# A nanobody against an oomycete DJ-1/PfpI protein

Our target was a DJ-1/PfpI domain-containing protein from Oomycota: MSTVEGEPRAVMIPIADGTEEIEAIAVADVLTRGGMKVTLASVGRKLQNIVTMSQGTKVQGDIAIETCEDLSFDLIMCPGGPGAQQLHDCAELITMLQKQKRQGRYYGGICAAPAVVLLPHGLLDAGPVTTHPYESKMTGVDYRSNERVAVNGMCVTSQGPGTAIEMGLKLVELLCSPEKAKSVAQAMVV

Our starting binder was a nanobody, numbered here sequentially along its chain: EVQLVESGGGLVQPGGSLTLSCAASGFTISSKSVAWYRQAPGKKRELVAGIYSGDFPQYMDSVKGRFTISRDNAKNSVYLQMNSLRAEDTAVYYCATYPRGTSYLVEELAELWGQGTLVTVSS

Folding the sequences together gives this model.
């Protein structure tokens, strides 16, 4: 008899050359602590799914994004960094994000990703959105320059590497419970 | 002692090519992000192309497919290959470096600038 009430929520975090390490890994870490199963999906058809992230860290993804296209996730979270352009250009990812939105499932982005990945593909509605302060254009949305994590229905956005843990904790709250998020935060000494 | 020196500017016909060089002295350029900016008379200085410390290139839309940025660590230099040049590419071109780990190539974060090299595209 299982002591777990159900299967863990499934999360996909796409990663590419130039992806911001803190944003991808800290969110993955926090969501795992929240009891979720996180899949790092490599973008760019990388040999052995190994990407070189923005600060030079080599990370091996769990799978390639093209093998995820038919999978369902409770959350797709797009990290930023210089690599956000590769996420923007990845048709498989964009199709999955658009499906996520149509089906009312969670998706989001941090740092460059709201401006670079989500906005150009019609994934941001008119409600609250935030992004990295250096992104030059956030037109057609309710841009919240003073919110470290913004929630607009199923779309969750955040500002950068310094807000990654906060974003992860908000996602644990939304996908699991406020009580779980508080427990995770306390264990992380947040 | 620490400086960047641009070279390779000049007069060129529309459709022609130029290679700009940005040579670093007094420090090693390989660990730095580097960008090329340009400023036409009466215009704001704008980012043209950049190369991050991890060798990821970035280009403004109007130069994609025509310009290529590259790094040569043996020569402690960064290059901008400019092909299919147009009159609108006429400007003074500057290279700039950024602190290690910089993820945004914006003018306010640049730490060191060259003096500039003039490119004139004219028939």
């Amino acid at each position: 008899m299982s002591t777990v009430e159900g299967e863990p929520r499934a999360v996909m975090i796409p990663i590419a050359d130039g992806t911001e390490e803190i944003e991808a890994i800290a969110v993955a870490d926090v969501l795992t602590r929240g009891g979720m199963k996180v899949t790092l999906a490599s973008v760019g058809r990388k040999l052995q799914n190994i990407v070189t992230m923005s600060q030079g860290t080599k990370v091996q993804g769990d799978i390639a994004i093209e093998t995820c296209e038919d999978l369902s996730f409770d959350l797709i979270m797009c990290p930023g960094g210089p690599g956000a352009q590769q996420l923007h250009d990845c048709a498989e990812l964009i199709t999955m994000l658009q499906k996520q939105k149509r089906q009312g499932r969670y998706y989001g982005g941090i740092c460059a990703a709201p401006a670079v990945v989500l906005l150009p593909h019609g994934l941001l509605d008119a409600g609250p959105v935030t992004t990295h302060p250096y992104e030059s254009k956030m037109t057609g949305v309710d841009y919240r320059s003073n919110e470290r994590v913004a929630v607009n229905g199923m779309c969750v956005t955040s500002q950068g590497p310094g807000t990654a843990i906060e974003m992860g904790l908000k996602l644990v709250e939304l996908l699991c419970s406020p009580e779980k998020a508080k427990s995770v935060a306390q264990a992380m000494v947040v | 002692e620490v400086q960047l020196v641009e070279s390779g500017g000049g007069l060129v016909q529309p459709g022609g090519s130029l290679t700009l060089s940005c040579a670093a002295s007094g420090f090693t350029i390989s660990s730095k992000s580097v960008a090329w900016y340009r400023q036409a008379p009466g215009k704001k200085r704008e980012l043209v192309a950049g190369i991050y410390s991890g060798d990821f290139p970035q280009y403004m839309d109007s130069v994609k497919g025509r310009f290529t940025i590259s790094r040569d660590n043996a020569k402690n230099s960064v290059y901008l290959q400019m092909n299919s040049l147009r009159a609108e590419d006429t400007a003074v071109y500057y290279c700039a470096t950024y602190p290690r780990g910089t993820s945004y190539l914006v003018e306010e974060l640049a730490e060191l600038w060259g003096q500039g090299t003039l490119v004139t595209v004219s028939s």

Let's get our bearings at the site. From the binder's CDR2 loop, Y52 rested on target P82, and F56 lay against target D17 and G18. In CDR3, the backbone of G101 hydrogen-bonded to target Q55. Binder Y104 met a target loop carrying H132, Y134 and E135, while binder V106, E108 and L109 gathered around that same Y134.

All structures here were computed, and every effect on binding is a prediction from a model's scoring of the interface, with nothing measured. Each candidate was made from, and compared with, the best design so far, which we'll call the parent.

## Around target Y134 and P82

We begin with L109W, at a CDR3 leucine that leaned on target Y134. The modelled interface deteriorated, and the leucine stayed. Tryptophan still reached Y134, so the contacts alone don't explain the loss.

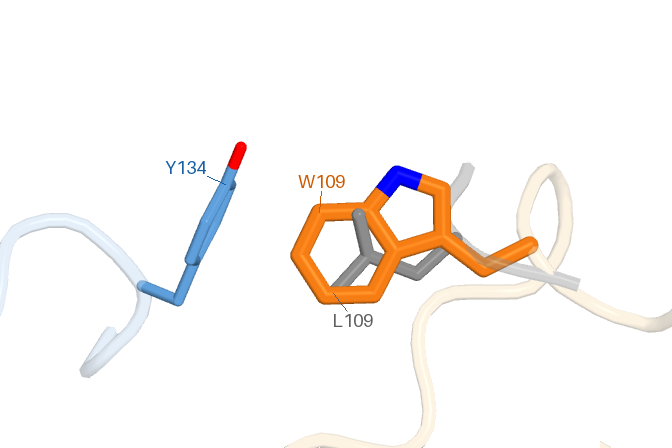
L109W beside target Y134, with the old side chain in gray, the new one in orange and the target in blue. The close-ups each come from a single predicted structure, whose polar contacts are dashed; the discussion ignores those that don't recur across predictions.

The next candidate paired Y52K with E108G. Binder Y52 had covered target P82, and binder E108 had touched target Y134. This was far inferior by the score, and the binder could not be placed reliably. Aromatic rings stack well on proline and glycine loosens a backbone, so either mutation might have been responsible.

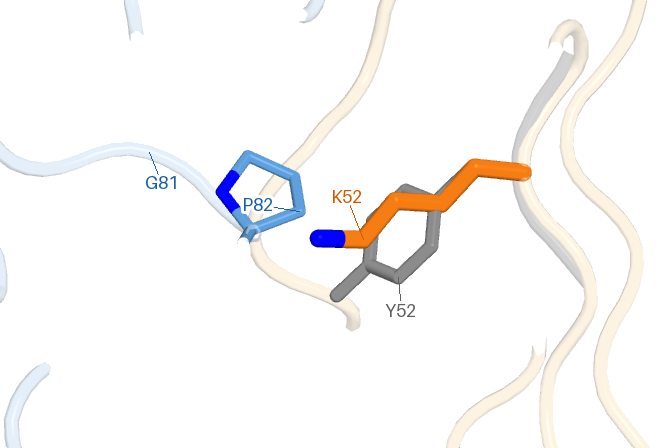
Y52K, laid onto the parent's pose, near target G81 and P82.

Y104V replaced the tyrosine that lay against target H132, Y134 and E135 and hydrogen-bonded to that glutamate. The modelled interface deteriorated sharply. No dependable pose emerged, but a short, branched valine presumably could supply neither the ring's surface nor the hydroxyl's reach.

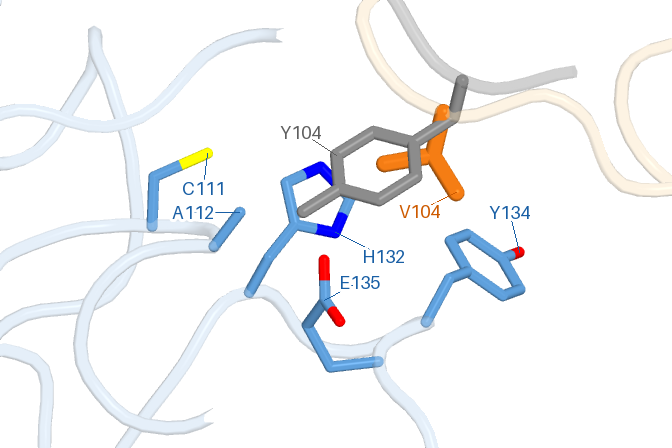
Y104V with target H132, Y134 and E135.

What about keeping the ring? Y104F removed the hydroxyl that bonded to target E135, and came with F56I, at the residue lying on target D17 and G18. By the score, the pair was far inferior. The binder's placement became uncertain. The lost hydrogen bond was a plausible cause, though this candidate could not separate the two mutations.

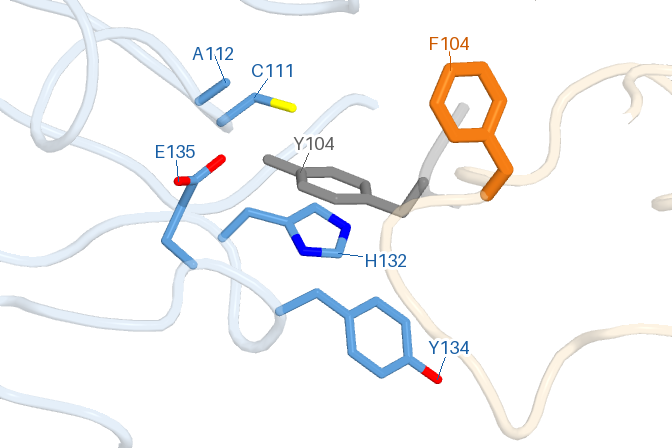
Y104F, laid onto the parent's pose, with target H132, Y134 and E135.

F56H and Y104Q put polar side chains at those same positions, facing target D17 and G18 and the target's Y134 loop, respectively. The modelled interface deteriorated, so the starting design remained the parent. Binder H56 kept its neighbours and added a hydrogen bond to the G18 backbone, and binder S103 settled onto target P82. Binder Q104 held H132 and Y134 but lost E135, which may have outweighed those gains.

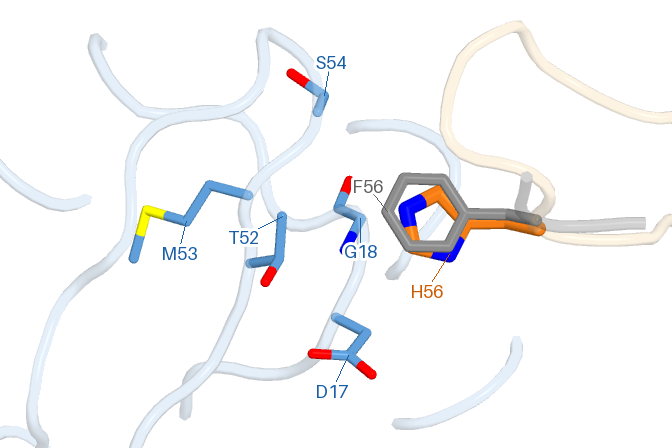
F56H near target D17, G18 and T52.

## Target S54, P82 and the flanking loops

S103L changed a CDR3 serine that had only grazed target Q55 and P82. The modelled interface improved, and this candidate became the parent. Leucine nestled against target S54 and P82, probably filling space the serine had left open and giving the proline ring a nonpolar partner.

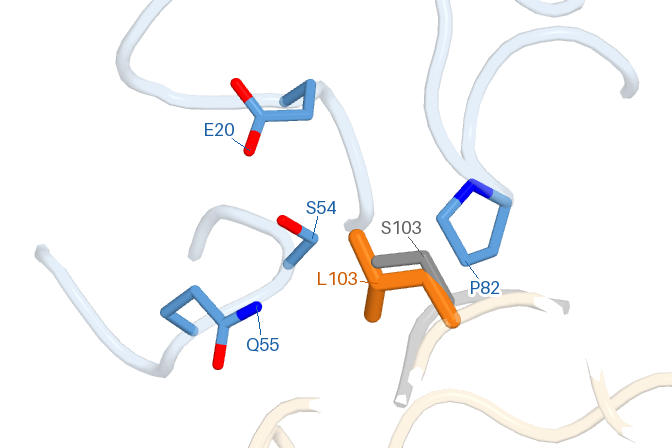
S103L among target E20, S54, Q55 and P82.

On that background, Y104L put leucine where tyrosine had met target H132, Y134 and E135. It was inferior by the score and was dropped. Leucine touched H132 and E135, but the hydrogen bond and the Y134 contact were gone. The pose also shifted: binder L103 reached target P161, while binder F56 left target G83 and Q86. That suggests the tyrosine helped orient the whole nanobody.

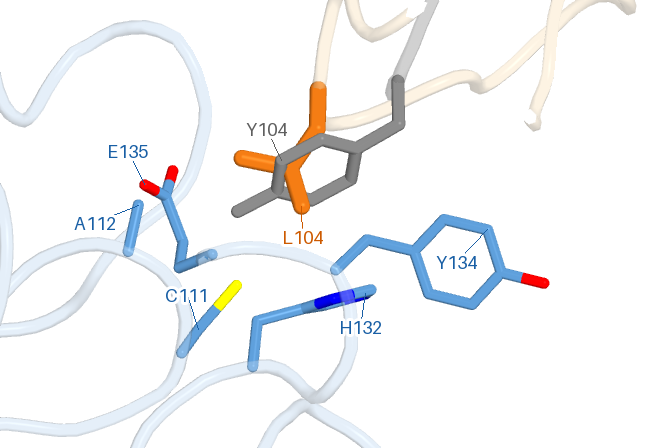
Y104L with target H132, Y134 and E135.

Over in CDR2, F56G removed a side chain that, in this parent, spanned target D17, G18, P82, G83 and Q86. The modelled interface deteriorated badly, leaving no trustworthy pose. Lost packing and a floppier loop were both likely contributors.

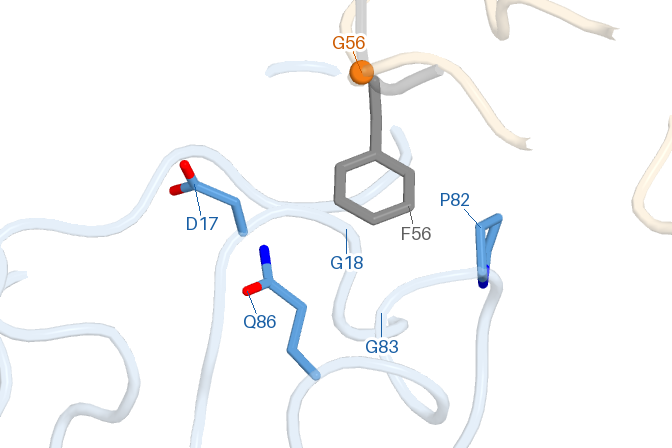
F56G, laid onto the parent's pose, with target D17, G18, P82, G83 and Q86.

Then came two tryptophans, L103W and L109W. The first leucine had sat on target S54 and P82, the second on target Y134. This candidate was far inferior by the score, and its docking was unresolved. Crowding at position 103 is a reasonable guess, but L109W had already hurt on its own, so we can't apportion the blame.

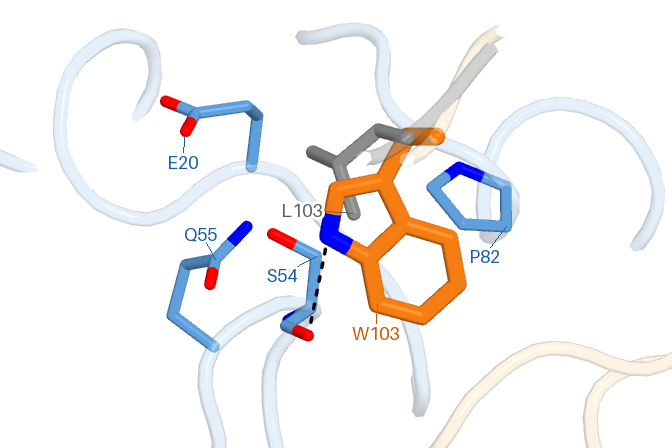
L103W among target E20, S54, Q55 and P82.

F56I now appeared alone, replacing the ring that stretched from target D17 and G18 to P82, G83 and Q86. The modelled interface was essentially unchanged, and the parent was kept. Isoleucine held only D17 and G18, so a smaller hydrophobic side chain apparently sufficed. This also points to Y104F as the trouble in the earlier pair, although the parent differed.

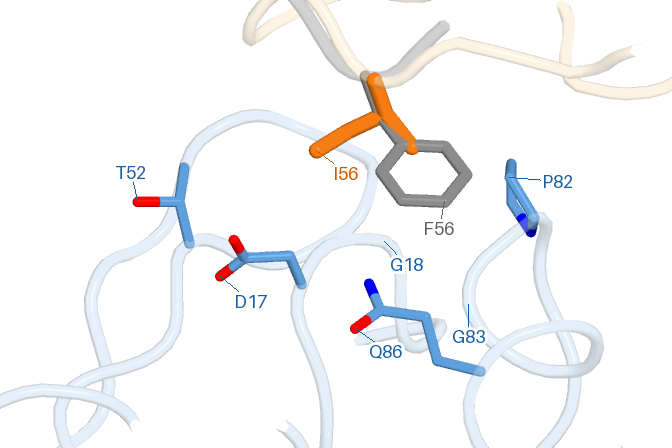
F56I with target D17, G18, P82, G83 and Q86.

L103R and Y104S altered neighbours: the leucine on target S54 and P82, and the tyrosine on the target's Y134 loop. The result was far inferior by the score. With no reliable pose to inspect, we can only infer that giving up both sets of packing was too much.

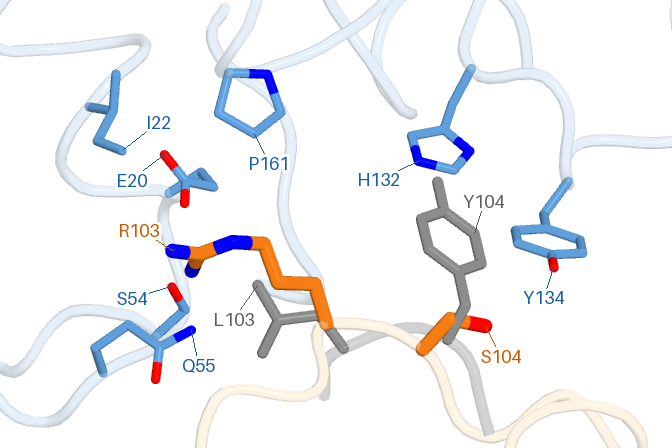
L103R and Y104S, laid onto the parent's pose, near target S54, Q55, H132 and Y134.

## From the target's T52–G56 stretch across to Y134

G54V added a side chain to a CDR2 glycine that had brushed target T52, M53, S54 and G56. This candidate was superior by the score, and the mutation was carried forward alongside S103L. Binder V54 pressed against target S54, Q55 and G56, likely turning a loose approach into a snug fit.

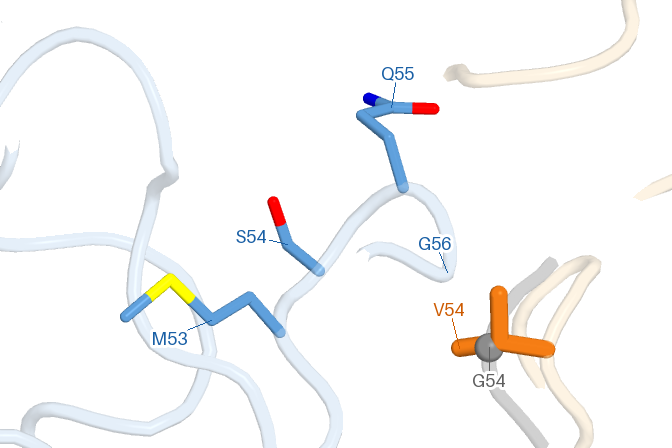
Binder G54V against target M53, S54, Q55 and G56.

V106I added one carbon to a CDR3 valine resting on target Y134. The modelled interface held about level, so valine stayed. Isoleucine kept the contact while binder E108 lost its own with Y134, and the extra bulk seemed to buy nothing.

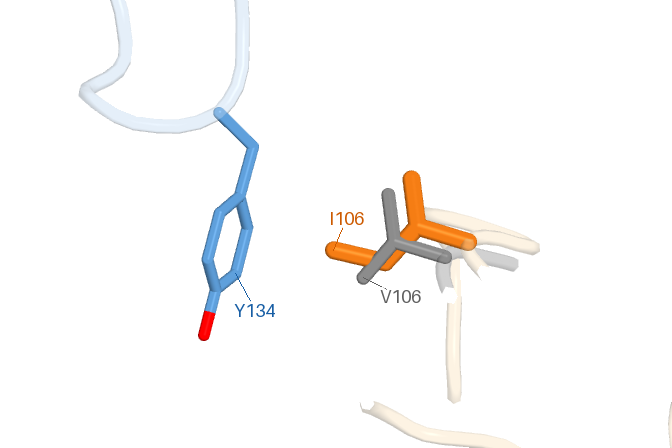
V106I beside target Y134.

Next was L103R by itself, at the leucine against target S54 and P82. The modelled interface deteriorated severely. Arginine lay along target G81 and P82 and even formed a salt bridge with target E135, but binder V54 came off target S54, and binder F56 off target G18. The charge pair apparently could not repay the disturbed packing.

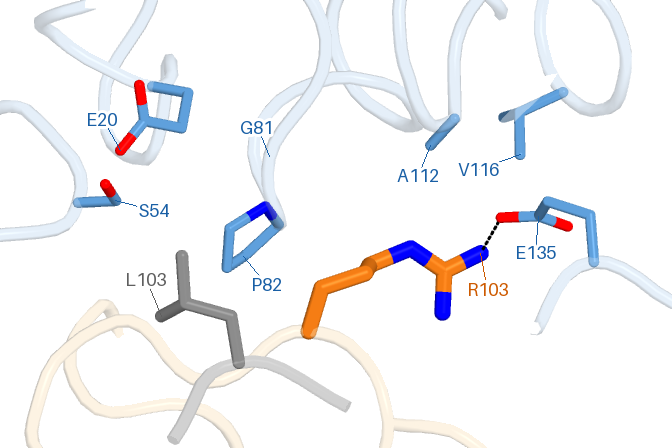
L103R with target S54, G81, P82 and E135.

F56V and P57T came together in CDR2. The phenylalanine had been touching target D17, G18 and P82, while the proline had no lasting contact with the target. The modelled interface improved, giving us a new parent. Binder V56 sat on D17 and P82, binder T57 found no consistent partner, and binder E108 eased off target Y134. A compact valine may have fitted better, or removing proline may have relaxed the loop; neither mutation was tested alone.

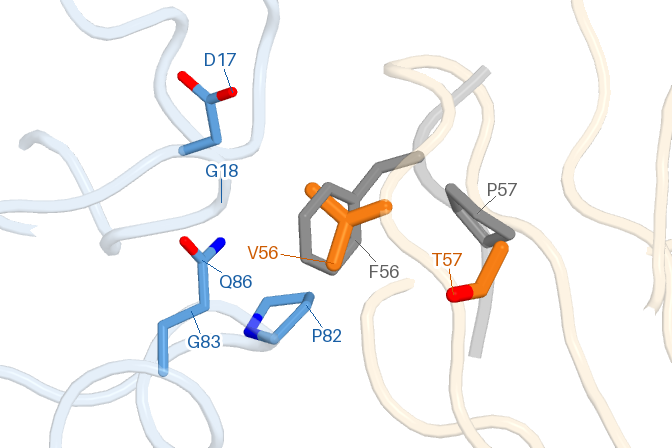
F56V and P57T near target D17, G18 and P82.

Y104N offered a small amide in place of the tyrosine on target H132, Y134 and E135. It was inferior by the score and was set aside. Asparagine kept only Y134, which binder E108 also regained. It was probably too short to bond with E135.

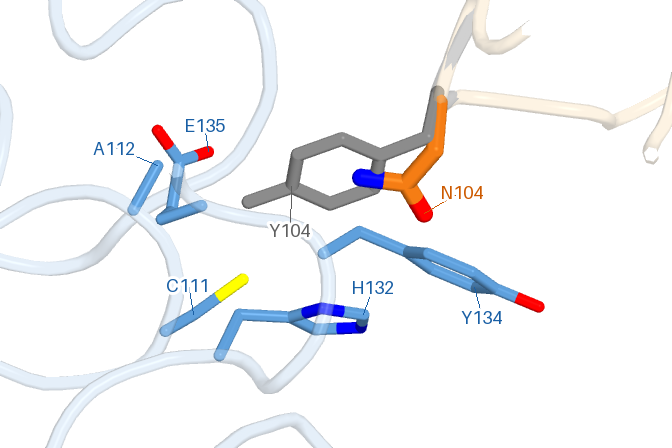
Y104N with target H132, Y134 and E135.

Y104S changed that same tyrosine, together with E108P, at a glutamate only skimming target Y134 in the parent. The modelled interface deteriorated greatly. Serine scarcely reached Y134, and proline made no stable contact. Losing the tyrosine was the likely cost, though proline may also have distorted CDR3.

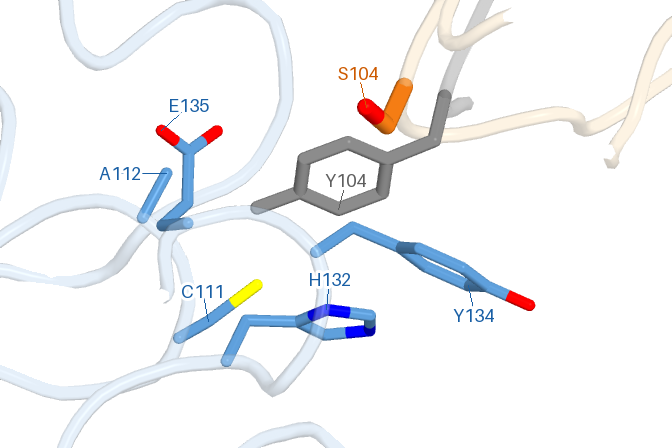
Y104S with target H132, Y134 and E135.

## The interface as a whole

The best design carried G54V, F56V, P57T and S103L: EVQLVESGGGLVQPGGSLTLSCAASGFTISSKSVAWYRQAPGKKRELVAGIYSVDVTQYMDSVKGRFTISRDNAKNSVYLQMNSLRAEDTAVYYCATYPRGTLYLVEELAELWGQGTLVTVSS

It was far superior to the start by the score, and its interface was predicted with confidence. In that complex, binder V54 rested on target T52 and S54.

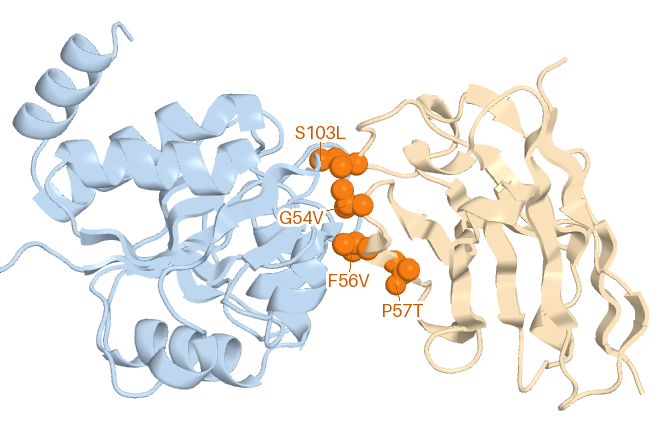
The whole final complex, with the target in pale blue, the binder in pale orange and side chains that differ from the start as orange spheres.

So what does this target want? The predictions favor tyrosine at binder position 104, with its ring against target H132 and Y134 and a hydrogen bond to target E135. Every candidate that replaced it lost ground. Beside it, they favor leucine at 103, a medium-sized nonpolar partner for target S54 and P82.

In CDR2, they favor valine at 54 and a hydrophobic side chain at 56, where phenylalanine and isoleucine were comparable and valine did best in company with T57. The best design also retained binder Y52 on target P82, the backbone bond from binder G101 to target Q55, and binder V106 and L109 on target Y134, though these were less thoroughly explored.

As for what to avoid in the binder, the predictions disfavor glycine at 56, arginine at 103 and tryptophan at 109. On this surface, they reward filling small gaps with modest nonpolar side chains while keeping the tyrosine in place.